# Reviewing a nanobody against a Mesorhizobium HNH domain-containing protein

The starting design was a 118-residue nanobody (VHH), seated against a helix and neighbouring loops of an HNH domain-containing protein from an unclassified Mesorhizobium. All structures and binding outcomes here came from computer models, and none was measured.

Target, possibly one domain of the full protein: MVTSYNLSEEQFRAITKLGADASGREGERSEEEGARRLRLHWAIERKPQLVAAFKASLTSFACTVCGFDFERTYKERGIGFIECHHTKPVAEIRPGEKTRLSDLRAVSSNCHQMLHRKPMLMVEELRDVVEGK

Starting nanobody: EVQLQASGGGLVQPGGSLRLSCAASGITIIDYPMSWYRQAPGKQREVVATIVETGFPLYQDSVEGRFTISRDMAKNTVYLQMNSLKPEDTAVYFCNAFNNGDNPKRYWGQGTQVTVSS

The predicted pose of the binder on its target:
Amino acid sequence: MVTSYNLSEEQFRAITKLGADASGREGERSEEEGARRLRLHWAIERKPQLVAAFKASLTSFACTVCGFDFERTYKERGIGFIECHHTKPVAEIRPGEKTRLSDLRAVSSNCHQMLHRKPMLMVEELRDVVEGK
Amino acid sequence: EVQLQASGGGLVQPGGSLRLSCAASGITIIDYPMSWYRQAPGKQREVVATIVETGFPLYQDSVEGRFTISRDMAKNTVYLQMNSLKPEDTAVYFCNAFNNGDNPKRYWGQGTQVTVSS
Repeated sequence: MVTSYNLSEEQFRAITKLGADASGREGERSEEEGARRLRLHWAIERKPQLVAAFKASLTSFACTVCGFDFERTYKERGIGFIECHHTKPVAEIRPGEKTRLSDLRAVSSNCHQMLHRKPMLMVEELRDVVEGK
Repeated sequence: EVQLQASGGGLVQPGGSLRLSCAASGITIIDYPMSWYRQAPGKQREVVATIVETGFPLYQDSVEGRFTISRDMAKNTVYLQMNSLKPEDTAVYFCNAFNNGDNPKRYWGQGTQVTVSS
């Protein structure tokens, strides 16, 4: 299995199909699309081998949005802890597409939750919010 | 004492190939994520490729499809097969072992120079 860090075509279809049986009502469709997009992002962000490889590739464990460093604050308890955020918009993800290193960012838990609130923000947009722009 | 010895660098023309080797001692490479990093003059050191304990690889965007990270457990050695080399691949290449457990620590090897020029 060479592509275990990618969503297989079957996994991609299963995740996107979860919202396919939603009603045709405009409000319900819009909310179902938002929920579906969020589920896809979380599925990518939770792949154990991808997360392990991403963390092994980091030179800094500080949040790329706010600079929070778990080890600095929590000492021994925070060693090696950071969350992995998938930044590529769902609409741009194709079946079988491999996750690229540039699609991933290190983020604190607080910033990770803020990135996923509706409307979802890009890392740079949330950074602007944090810096008061 | 952990030692990582990177070798295999050299001068090649654009489109050429090189294979870098990272021989490890003091650790067993299956127990650690292993990475190749590179640093061009005046640039920050950047990750090129990583292979975790299970054999799962992750590549920097600019090398995906051209470079392949692999391991030889019998020789306790990590490789970077570099194909279709470009001038922008010119850098000093370093190998790295990362302990991602409860006590994270990085071990760095000495670098090997790769130069891609016509």

Numbering runs sequentially along each chain, without an antibody numbering scheme.

CDR2 covered much of the target helix spanning Q49 to S57. Binder T54 hydrogen-bonded to target Q49, and binder T50 to target S57, while binder V52, F56 and L58 gathered around target A53. Binder P33 in CDR1 and F98 in CDR3 rested on target A56, and binder R106 bonded to the backbone at the helix's end. Farther out, binder P104 met target I79, and framework D61 bonded to target S102.

Each mutant was built on, and compared with, the current lead, meaning the best design up to that point.

## F56Y

F56Y in CDR2 left predicted affinity about the same, and the starting design stayed the lead. The tyrosine kept the ring's contacts with target Q49, L50 and A53 but no longer reached Y5. The bond from binder T50 to target S57 also disappeared. The site seemed to accept the added hydroxyl without rewarding it.

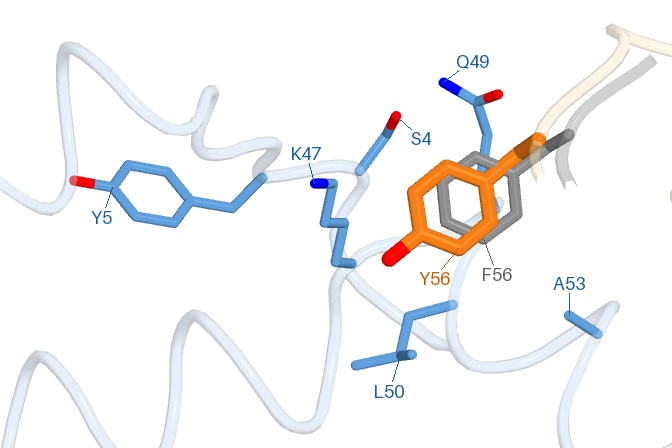
F56Y is shown near target Y5, Q49, L50 and A53, with the old side chain gray, the new one orange and target residues blue. Dashes in these pictures mark polar contacts in a single prediction; the discussion ignores those that don't recur across predictions.

## T54D

With T54D in CDR2, computed binding went down, and the mutation was dropped. Threonine had both packed against target Q49 and hydrogen-bonded to it. Aspartate removes a methyl group and adds a charge, but the mutant could not be placed reliably, so the cause remained uncertain.

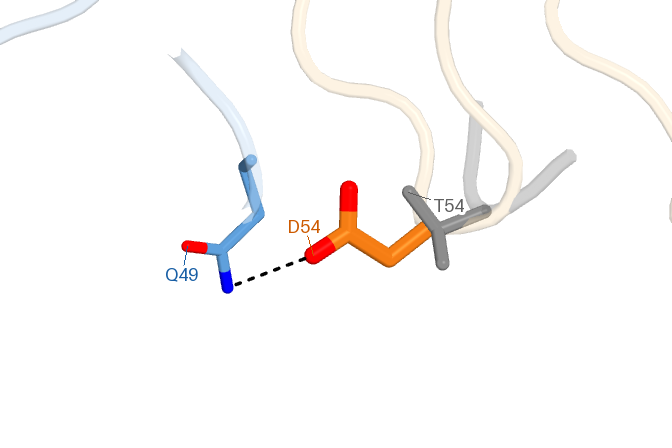
T54D is shown beside target Q49.

## P104M

P104M in CDR3 ranked level with the starting design and was not kept. Proline had touched target I79, and the longer, flexible methionine reached G80 as well. That extra coverage of the target loop brought no clear benefit in this background.

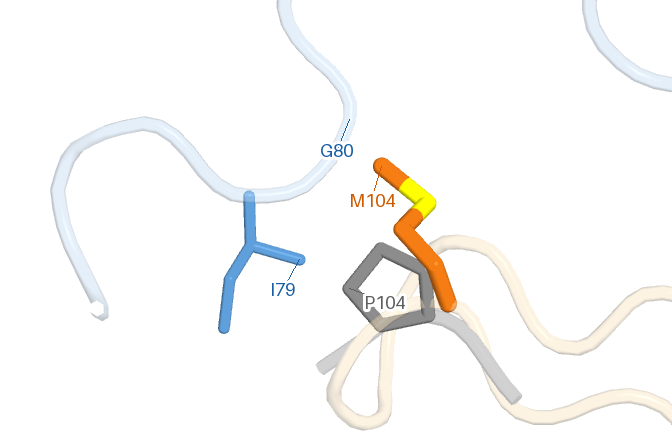
P104M is shown with target I79 and G80.

## P104F

P104F also made little difference in silico, so the lead stood. Phenylalanine covered target I79 and G80, as methionine had, and neighbouring binder N103 came to rest on I79. This part of CDR3 apparently had room for quite different nonpolar shapes.

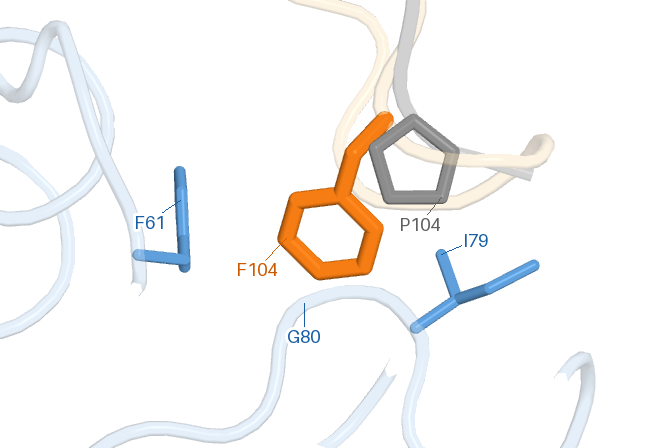
P104F is shown with target F61, I79 and G80.

## P57T

Predicted affinity increased sharply with P57T in CDR2, and this mutant became the current lead. The residue itself did little: proline had grazed target V2, and threonine grazed S4. Its neighbours changed more. Binder F56 exchanged target Y5 for T3, and binder L58 gained packing against target T99 and L104.

Replacing proline frees the backbone and restores an amide hydrogen, which may have let the adjacent hydrophobic side chains settle more favorably.

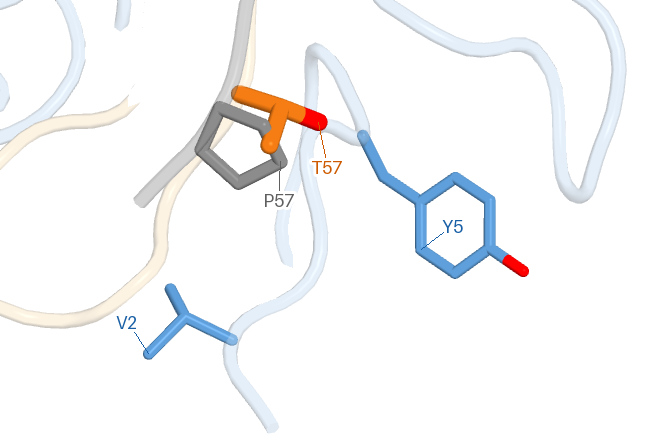
P57T is shown near target V2 and Y5.

## P33T

P33T in CDR1 was predicted to impair binding severely and was discarded. Threonine still sat on target A56, but binder Y37 lost its packing on target T59 and its bond to the target L58 backbone. Binder T50 also lost its bond to target S57. New contacts from binder L58 to target L50 and from binder N100 to the target G80 backbone did not compensate. Proline's rigidity may have helped position this face of the nanobody.

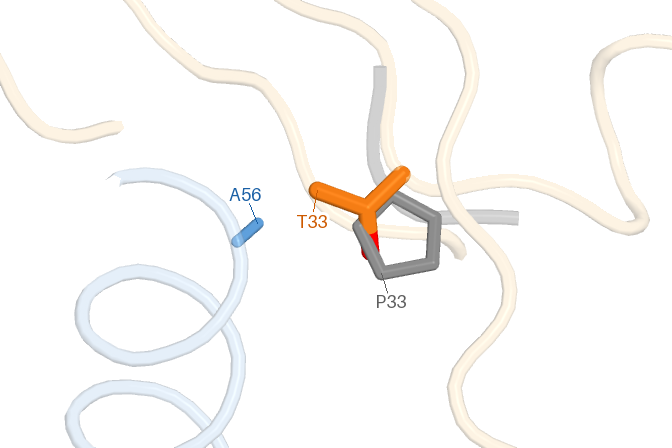
P33T is shown against target A56.

## F98G

The CDR3 mutant F98G ranked worse and was set aside. The phenylalanine ring had lain against target K55 and A56, whereas glycine made no lasting contact. Binder T50, T54 and F56 each lost an interaction too, although binder D61 gained a bond to the target L101 backbone. Removing the ring probably left the end of the helix poorly covered.

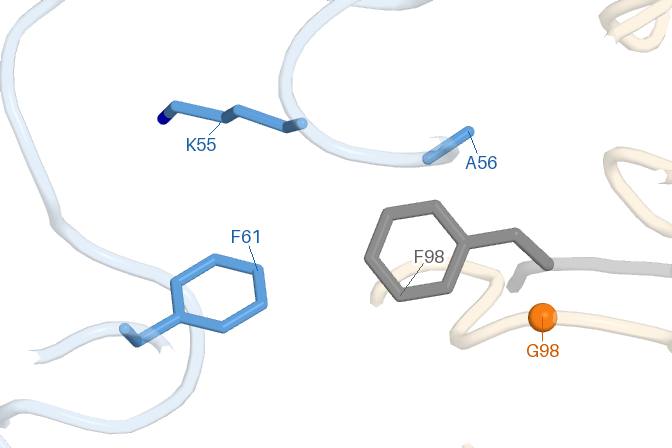
F98G is shown with target K55, A56 and F61.

## T54V, F56L, F98S and R106F

Combining T54V and F56L in CDR2 with F98S and R106F in CDR3 sent computed binding far down, and the lead was retained. No dependable pose emerged. The mutations removed the hydroxyl available to target Q49, both aromatic rings lying on the helix, and the arginine that had bonded to the backbone of target K55, A56 and L58. Any of these losses could have mattered.

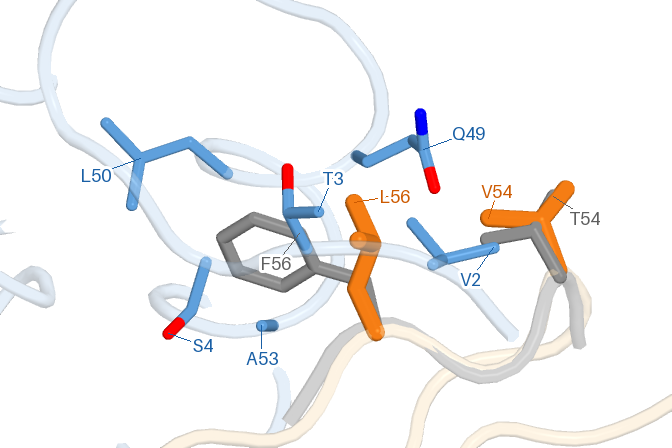
F56L and T54V are shown near target Q49, L50 and A53, with the mutant laid onto the earlier design's pose.

## N103G

N103G in CDR3 had no clear effect on predicted affinity and was not adopted. Asparagine had lacked a stable target contact, and glycine only brushed target I79, so the side chain appeared dispensable. Binder Y37 lost its contacts with target L58 and T59 here too, suggesting that their loss alone did not explain the result for P33T.

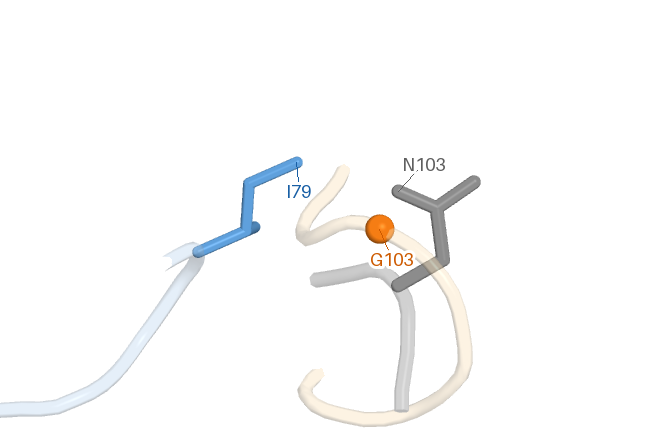
N103G is shown near target I79.

## G55Y, F56L, Y59F and F98G

The mutant carrying G55Y, F56L and Y59F in CDR2 and F98G in CDR3 underperformed badly in silico and was rejected. Its position on the target was uncertain. Tyrosine added bulk where glycine had just reached target V2, and the rings at binder positions 56 and 98 were gone. Binder Y59 had bonded to target L101 through its backbone, which phenylalanine could in principle still do. Only F98G had been tested alone, and it may account for part of the decline.

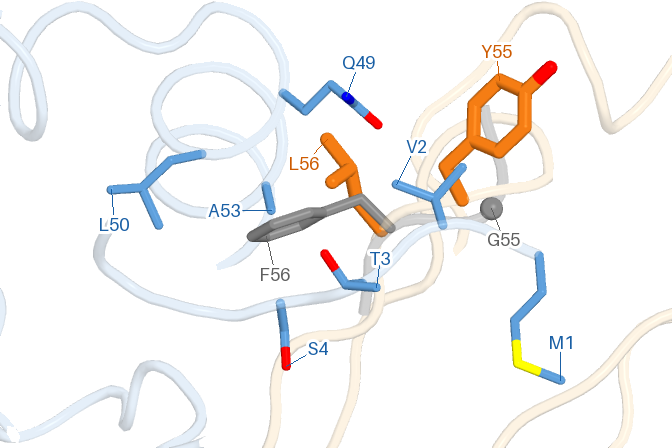
F56L and G55Y are shown near target V2, T3, Q49 and A53, with the mutant superimposed on the earlier design's pose.

## I30R, E53Q, T54D and F56Y

Together, I30R in CDR1 and E53Q, T54D and F56Y in CDR2 were predicted to improve binding, and all four entered the current lead. Binder positions 30 and 53 made no persistent contact before or after. Binder D54 accepted hydrogen bonds from target Q49 and Y5, a role well suited to a carboxylate. Binder Y56 stayed on target Q49, L50 and A53, trading V2, T3 and S4 for Y5. Binder T57 and Y59 engaged target K98, while binder L58 let go of target T99.

On the starting design, T54D had ranked worse and F56Y had been neutral. The earlier P57T or the accompanying mutations may have changed their setting, but no single mutation could be credited.

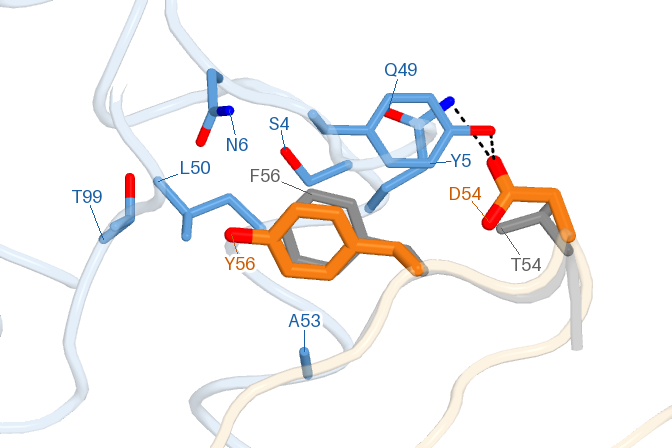
F56Y and T54D are shown with target Y5, Q49, L50 and A53.

## P104M with the altered CDR2

On this background, P104M outperformed the current lead in silico and was carried forward. Proline and methionine both packed on target I79 and G80, and binder T57 lost a hydrogen bond to target K98, so the contacts did not explain the gain. Methionine may have fitted the loop more closely, though its earlier neutral result suggests that any advantage depended on the rest of the binder.

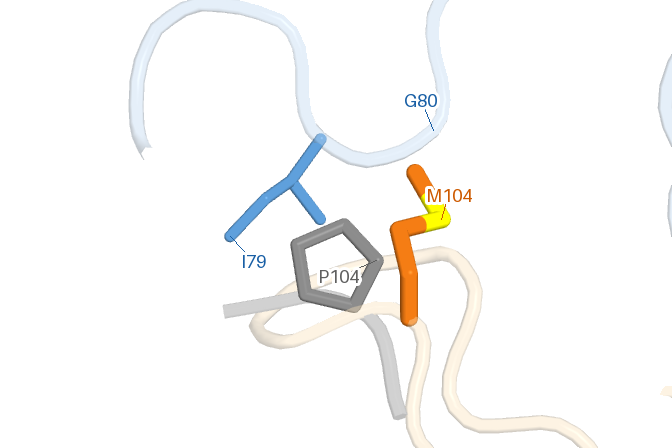
P104M is shown beside target I79 and G80.

## Y59L

Computed binding held steady with Y59L in CDR2, and tyrosine was retained. Leucine gave up the packing against target K98 but preserved the backbone-to-backbone bond with target L101, which needs no aromatic ring. Binder T57 regained its hydrogen bond to target K98, possibly offsetting the lost packing.

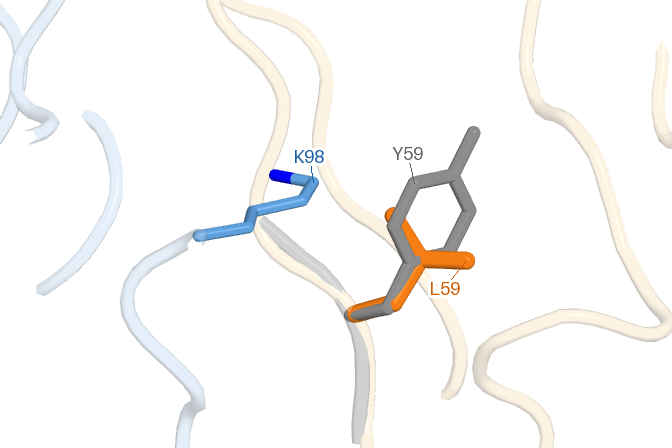
Y59L is shown beside target K98.

## D31N

D31N in CDR1 ranked about the same and was left out. Neither aspartate nor asparagine held a contact with the target, so removing the charge plausibly mattered little. The bond from binder T57 to target K98 reappeared, again without a predicted gain.

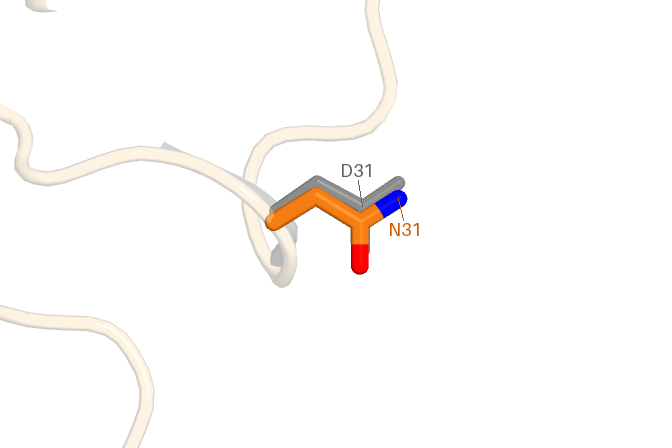
D31N is shown with no target residue close enough to draw.

## D31N, Y56F, N103R and M104L

Predicted affinity decreased when D31N in CDR1, Y56F in CDR2, and N103R and M104L in CDR3 were combined, so the lead was unchanged. Binder N31 remained out of contact, and R103, like the asparagine before it, only skimmed target I79. Binder F56 added target S4 and K47 to its helix contacts, binder L104 added target F61, and binder T57 bonded to target S4. The broader contact offered no explanation for the decline, and no one mutation could be blamed.

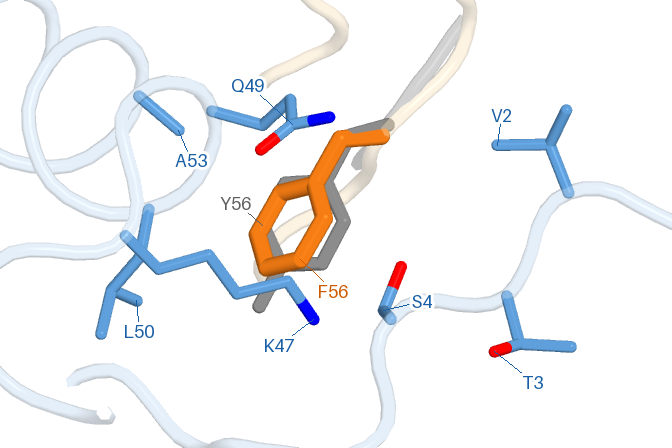
Y56F is shown with target S4, K47, Q49, L50 and A53.

## P33L, S35Q, Y56F and Y59R

P33L and S35Q in CDR1, with Y56F and Y59R in CDR2, ranked far worse and were discarded. Binder L33 extended from target A56 to A52, and binder F56 picked up target Y5. Where serine had scarcely met target A56, Q35 bonded to its backbone and to target S57.

However, binder R59 placed a positive charge near target K98 and lacked the backbone bond to target L101. Binder T50, V52 and L58 also lost contacts with target S57, A52 and L104, respectively. Charge repulsion and removal of the proline were both plausible causes, the latter consistent with P33T.

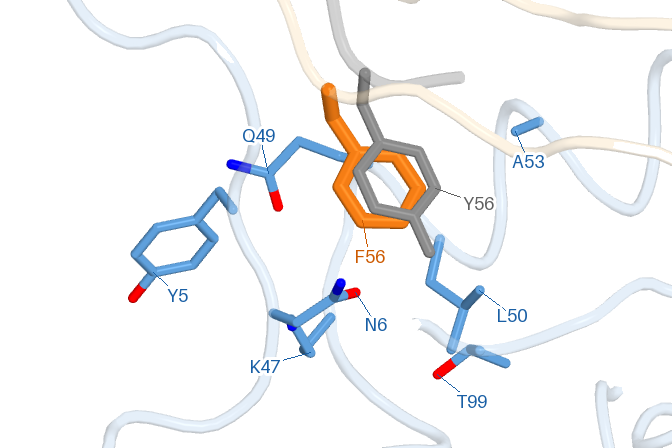
Y56F is shown with target Y5, Q49, L50 and A53.

## N99I

N99I in CDR3 lowered computed binding and was not kept. Neither side chain contacted the target consistently. Binder R106 lost its packing on target A56, although binder D54 bonded to target Y5 and binder D61 formed a salt bridge with target R100. The branched, nonpolar isoleucine may have disturbed the shape of CDR3, but the contacts did not settle the matter.

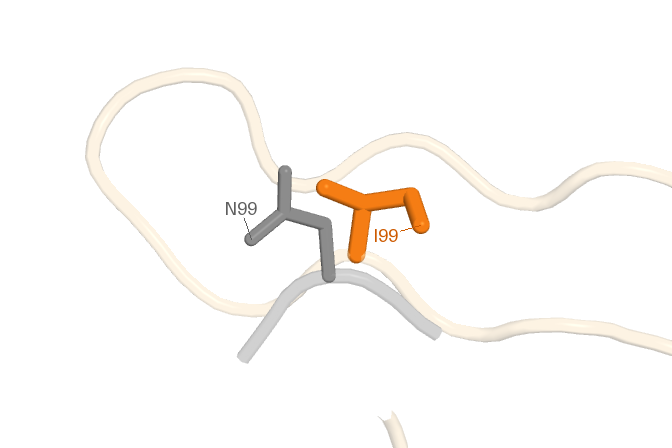
N99I is shown without target residues, since none lies close enough.

## T28S

T28S in CDR1 left predicted binding essentially unchanged, and the lead stood. Both residues stayed clear of the target, so the lost methyl group probably had little role in the interface. The bond between binder T57 and target K98 returned once more without improving the ranking.

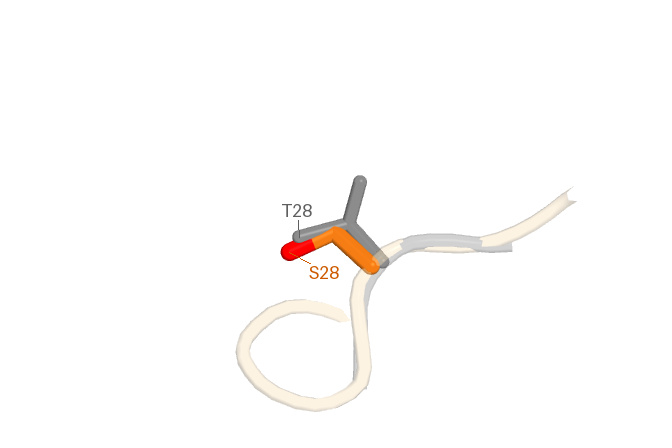
T28S is shown with no target residue near enough to include.

## The resulting design

The best design carried I30R, E53Q, T54D, F56Y, P57T and P104M. It ranked far better than the start in predicted binding, and its modelled interface was moderately confident.

Final nanobody: EVQLQASGGGLVQPGGSLRLSCAASGITIRDYPMSWYRQAPGKQREVVATIVQDGYTLYQDSVEGRFTISRDMAKNTVYLQMNSLKPEDTAVYFCNAFNNGDNMKRYWGQGTQVTVSS

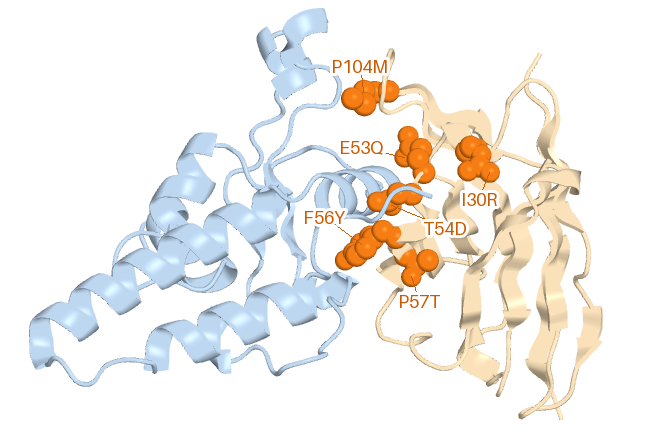
The final complex is shown with the target pale blue, the binder pale orange and the side chains that differ from the start as orange spheres.

## What this target wants from a binder

The predictions favored nonpolar coverage of the target helix from Q49 to S57, with hydrogen bonds at either end. Its small alanines, A52, A53 and A56, left room for binder P33, V52 and L58, flanked by aromatic rings at binder positions 56 and 98. Binder position 54 supplied a polar partner for target Q49, with aspartate favored only in the later combination. At the other end, binder T50 bonded to target S57, while binder Y37 and R106 engaged exposed backbone.

Beside the helix, the favored designs set binder L58 against target L101 and L104, the backbone of binder position 59 against target L101, and binder D61 against target R100 and S102. Threonine in place of proline at binder position 57 gave the largest predicted step, apparently by helping its neighbours. Methionine at binder position 104 suited target I79 and G80, with a benefit only after the other retained mutations were present.

The predictions argued against replacing binder P33, stripping the ring from F98 or putting isoleucine at position 99. Leucine at binder position 56 and a positive charge near target K98 also deserve caution, although both appeared only in combinations. Additional contacts alone were a poor guide to predicted affinity.